Q: The target is a bacterial UPF0033 domain-containing protein: MESLKSDLVLDCKGVLCPMPVIRISQAIKTIGVGQILEMQTTDPGSRPDMEAWTKQTGHELLASREASGVYTFYVRRTK

The starting binder is a nanobody: QLQLVESGGGLVQAGGSLRLSCTASGSVTLMGWFRQGPGKEREFVAVIYVNSGGTYYVDSVKGRFTISRDNAKNTLYLQMNSLKSEDTAVYYCAADSIYRRRLRMYWGKGTRVTVSS

How does it sit on the target?

A: The structures and binding outcomes here are all computed predictions, not measurements. Numbering is sequential along each chain rather than by an antibody scheme.

The binder's Leu30, Phe34, Phe44, Val47, Tyr49, Tyr56 and Met105 cover a mostly helical patch formed by the target's Pro18, Met19, Ile22, Arg23 and Gln26. Binder Asp96 makes a salt bridge with that arginine, while the backbone of binder Arg101 and Leu103 pairs with a target strand at Val9 and Asp11.

Q: What does R101Y do?

A: This mutant is predicted to bind more weakly. Tyrosine keeps the backbone hydrogen bond to target Val9, but the binder's Arg102, Leu103 and Met105 lose contacts with the target's Gln40, Asp11 and Met19, respectively. The ring may unsettle the loop.

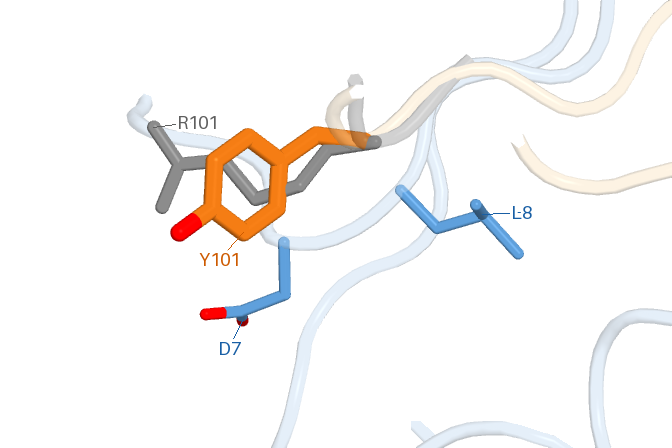
R101Y near target Asp7 and Leu8, with the old side chain gray, the new one orange and target residues blue. Only one of the repeated predictions is pictured each time, with dashes for its possible hydrogen bonds; the text goes by what most predictions agree on, which may be fewer bonds.

Q: And Y49K?

A: It ranks about level with the start, so Tyr49 stays. Lysine gives up the packing and hydrogen bond with target Ile22, but bonds to Ser25 and still rests against Gln26. These shifts, with others nearby, seem to cancel out.

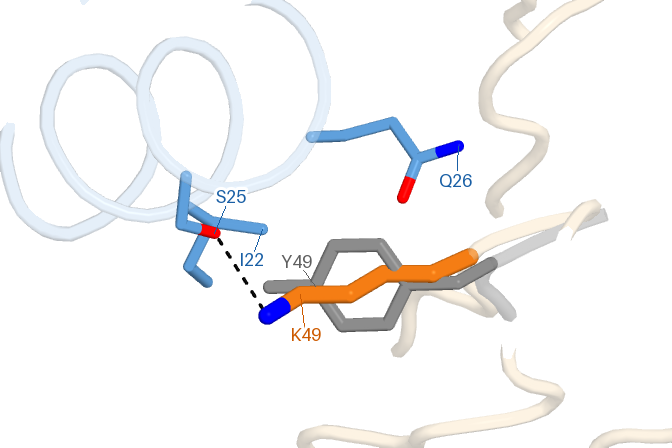
Y49K with target Ile22, Ser25 and Gln26.

Q: How does M105Y fare?

A: It ranks far lower. Methionine lies against target Met19 and Arg23, whereas the mutant cannot be placed reliably. A rigid ring may not fit where a flexible chain does.

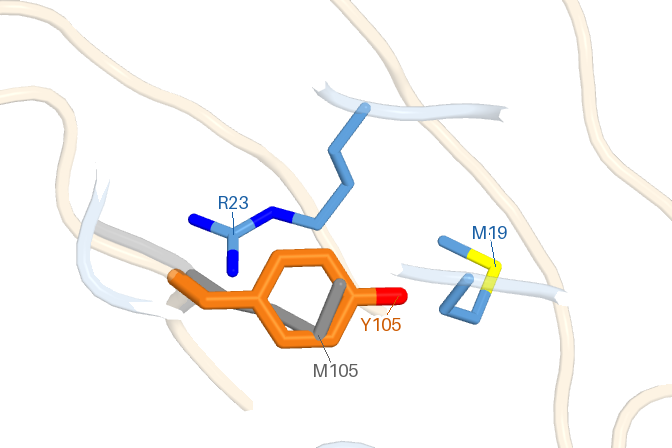
M105Y with target Met19 and Arg23.

Q: What about N51H?

A: The change is predicted to be harmless, but is not kept. Both side chains only graze target Gln26, so little seems to be at stake.

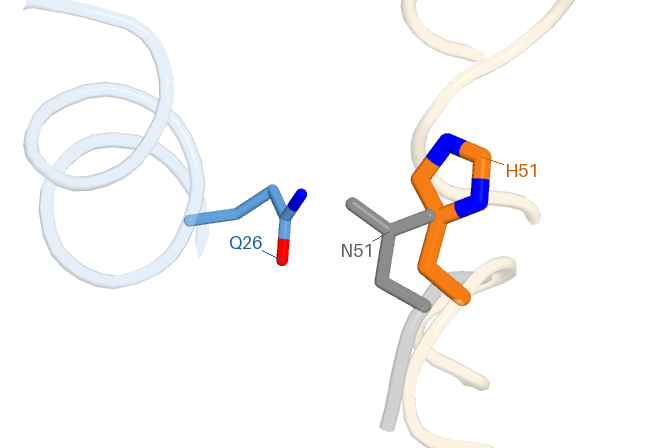
N51H beside target Gln26.

Q: And Y56R?

A: Predicted binding is about the same, and the start remains the best design so far. Arginine loses target Pro18 but still meets Ile22, suggesting that the proline contact is dispensable here.

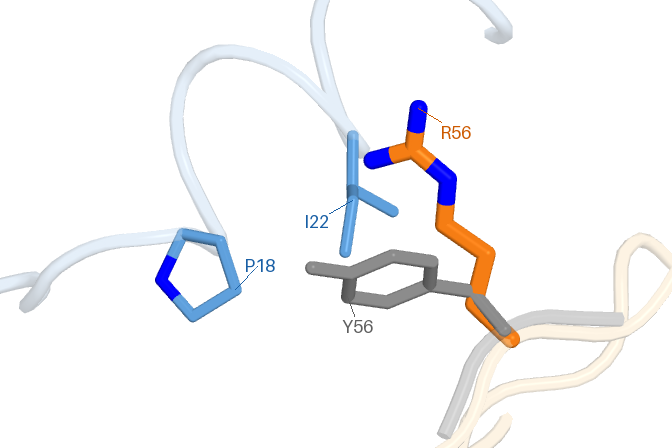
Y56R with target Pro18 and Ile22.

Q: What happens with R102T?

A: It is predicted to bind more tightly and becomes the best design so far. Threonine keeps the packing on target Val9 while giving up a salt bridge to Asp11 and a hydrogen bond to Gln40. It also removes a positive charge close to target Lys13, and that relief may outweigh the lost bonds. Binder Met105 gains a contact with target Val15 as well.

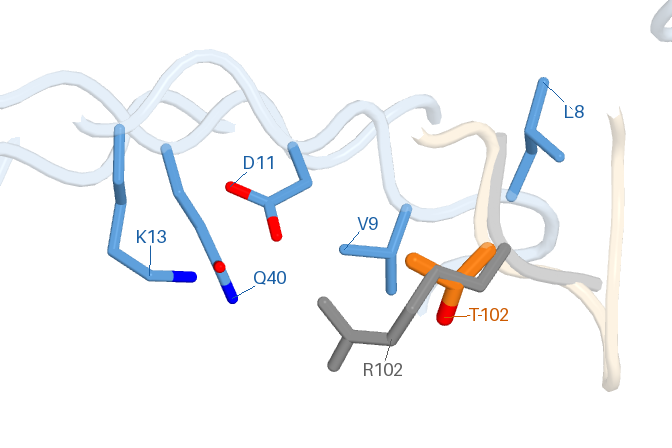
R102T with target Leu8, Val9, Asp11, Lys13 and Gln40.

Q: With Thr102 in place, what does M105Q do?

A: Binding is predicted to be far weaker. Glutamine only brushes target Val15, Met19 and Arg23, where methionine sits snugly, and a new hydrogen bond from binder Arg101 to the target's Ser6 backbone does not compensate. The two side chains are similar in size, so polarity is the likely problem.

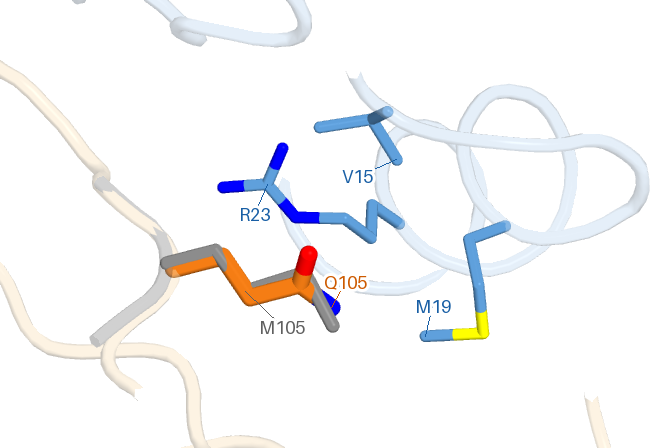
M105Q with target Val15, Met19 and Arg23.

Q: What about D96L+L103E?

A: The pair ranks far lower. It removes the salt bridge to target Arg23 and puts a charge where leucine meets target Leu10. No dependable bound structure emerges, and this mutant alone cannot separate the two effects.

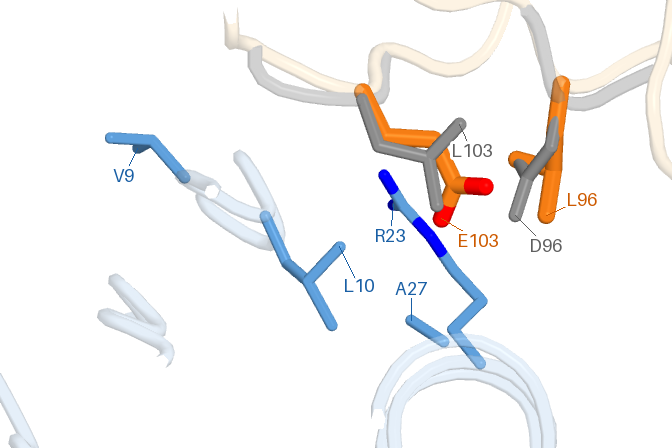
D96L+L103E with target Val9, Leu10, Arg23 and Ala27.

Q: And D96P?

A: It is predicted to be very harmful, leaving the binder's placement uncertain. Proline cannot pair with the charge of target Arg23, and it may also strain the backbone.

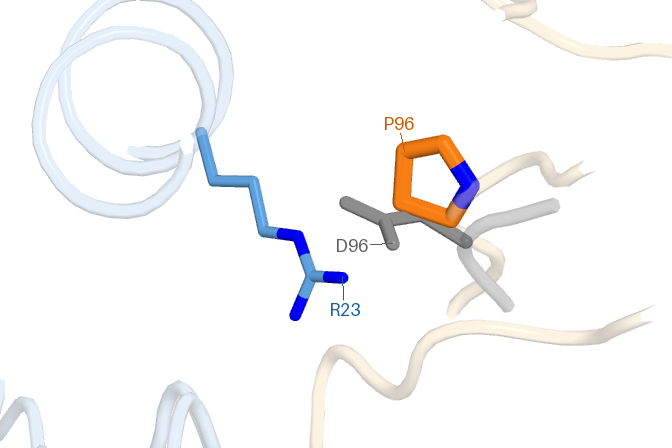
D96P beside target Arg23.

Q: How about D96Y?

A: This too ranks far lower, with no trustworthy model of the complex. Tyrosine can pack and form hydrogen bonds but, like leucine and proline, is uncharged. The common thread appears to be the lost salt bridge to target Arg23.

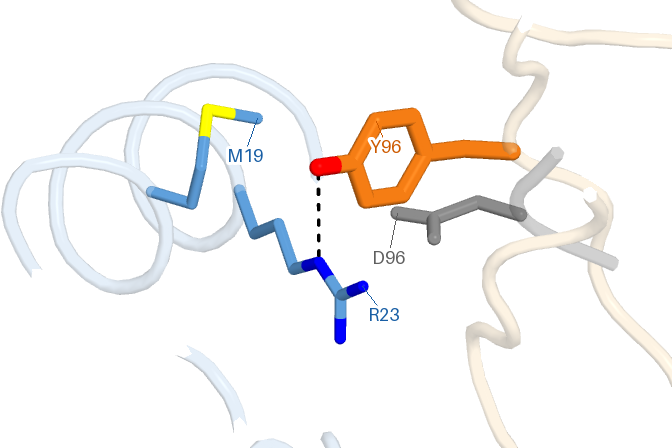
D96Y with target Met19 and Arg23.

Q: What does L103E do alone?

A: It is predicted to bind far more weakly, even with binder Asp96 intact. Its contacts are uncertain, but burying a carboxylate against target Leu10 is probably costly and could disrupt the adjacent strand pairing.

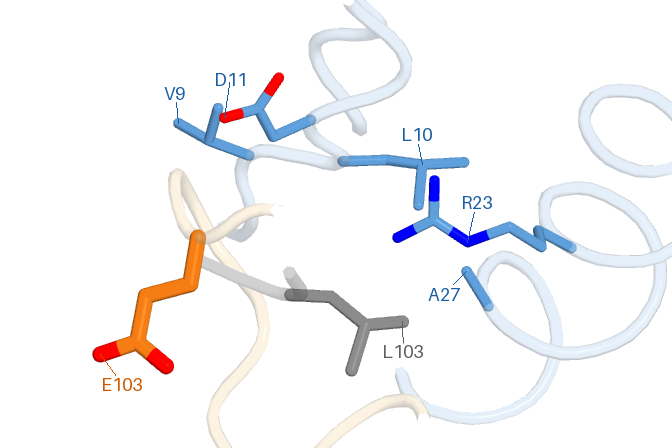
L103E laid onto the earlier design's pose, with target Val9, Leu10, Asp11, Arg23 and Ala27.

Q: And M105F?

A: The mutant ranks far lower and finds no convincing fit. Phenylalanine is hydrophobic, so that property alone seems insufficient. The space among target Val15, Met19 and Arg23 probably also needs methionine's slim, flexible shape.

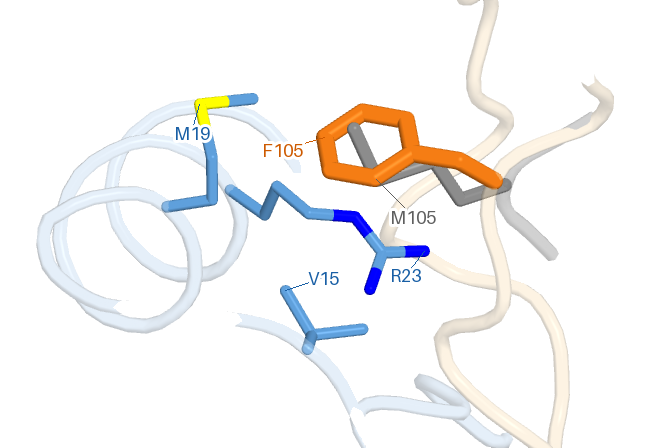
M105F laid onto the earlier design's pose, with target Val15, Met19 and Arg23.

Q: What about R101K?

A: It is predicted to be harmless, and Arg101 stays. The backbone bond to target Val9 persists, as it does with tyrosine. Lysine may be better tolerated than that ring because it remains long, flexible and positive.

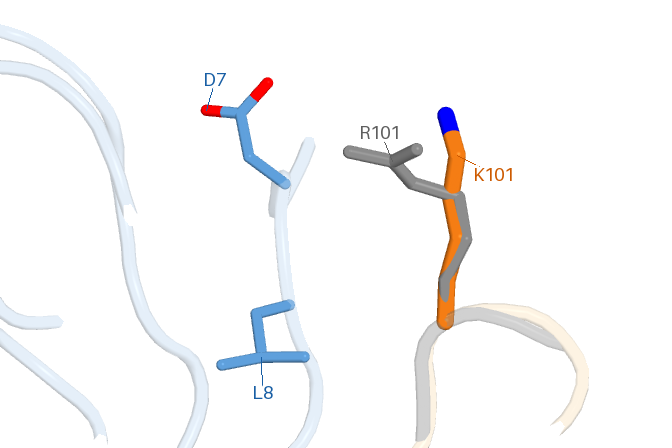
R101K near target Asp7 and Leu8.

Q: How does Y56I fare?

A: It ranks higher and is carried forward alongside Thr102. Both side chains touch target Ile22, so the contacts do not explain the gain. A compact, branched chain may simply fit better.

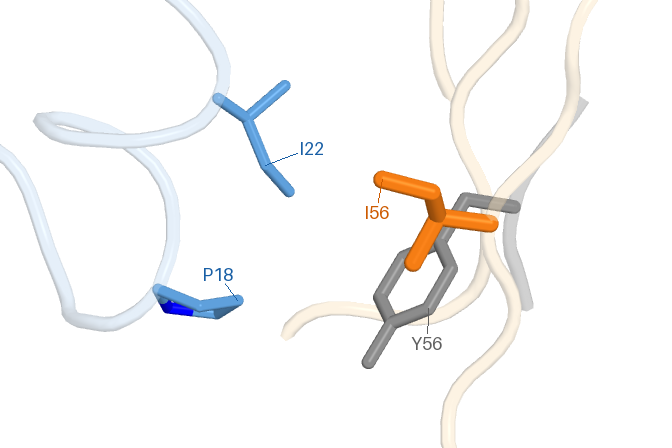
Y56I with target Pro18 and Ile22.

Q: And I56M from there?

A: Weaker binding is predicted, so Ile56 stays. Methionine still reaches target Ile22, but binder Tyr49 loses its hydrogen bond to that residue's backbone. The longer chain may disturb its neighbor.

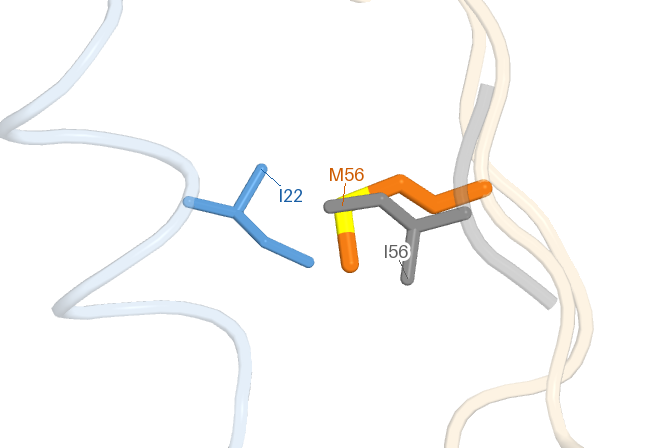
I56M beside target Ile22.

Q: What does L103G do?

A: It is predicted to be very harmful. Leucine nestles against target Leu10 and Ala27 while its backbone bonds to Val9, Asp11 and Arg23. With glycine, no reliable arrangement appears, suggesting that the side chain helps hold this backbone in place.

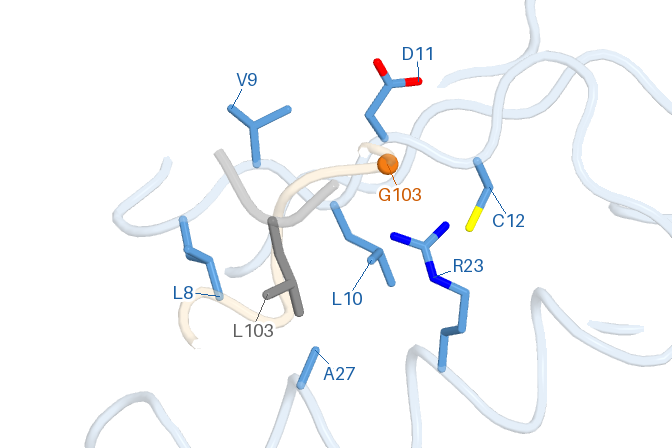
L103G laid onto the earlier design's pose, with target Leu8 through Cys12, Arg23 and Ala27.

Q: What about L30I+L103V?

A: Together they are predicted to be helpful, and both are kept. Ile30 retains target Ile22 and Arg23 and adds Gln26. Val103 preserves the backbone bonds and the packing on target Leu10, trading Ala27 for Leu8, which binder Ile98 lets go. Both side chains branch near the backbone and may fit more closely, but neither can be credited alone.

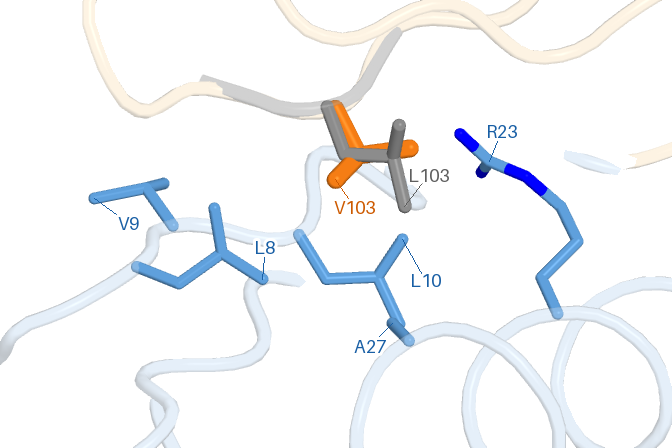
L103V with target Leu8, Val9, Leu10, Arg23 and Ala27.

Q: Which design ranks highest overall?

A: L30I+Y56I+R102T+L103V, which is predicted to bind far more tightly than the start, with a confidently modelled interface: QLQLVESGGGLVQAGGSLRLSCTASGSVTIMGWFRQGPGKEREFVAVIYVNSGGTIYVDSVKGRFTISRDNAKNTLYLQMNSLKSEDTAVYYCAADSIYRRTVRMYWGKGTRVTVSS

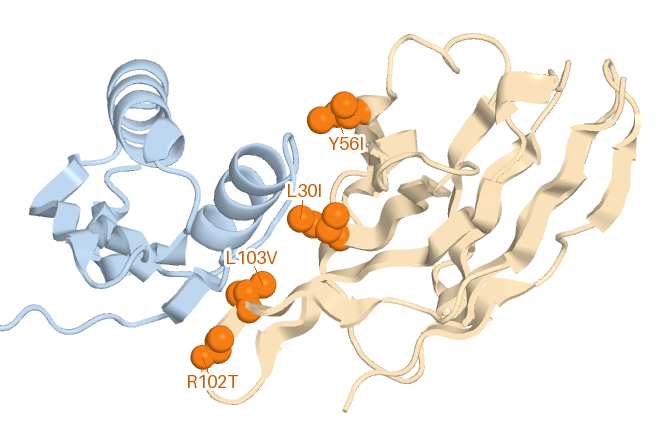
The whole final complex, with the target pale blue, the binder pale orange and the side chains that differ from the start as orange spheres.

Q: What does this target want from a binder?

A: The predictions favor three anchors on the binder: a negative Asp96 facing target Arg23, a slender, nonpolar Met105 against target Met19 and Arg23, and valine or leucine at 103, resting on target Leu10 while its backbone pairs with Val9 and Asp11.

Around target Ile22 they favor compact hydrophobic side chains, namely binder Ile56 and, at least together with Val103, Ile30. Along the strand they prefer arginine or lysine at binder position 101 and a small, neutral threonine at 102.

They argue against removing the binder's charge at 96, placing glutamate or glycine at 103, or putting an aromatic ring or glutamine at 105. Tyrosine at 101, methionine at 56 and arginine at 102, close to target Lys13, carry smaller predicted costs.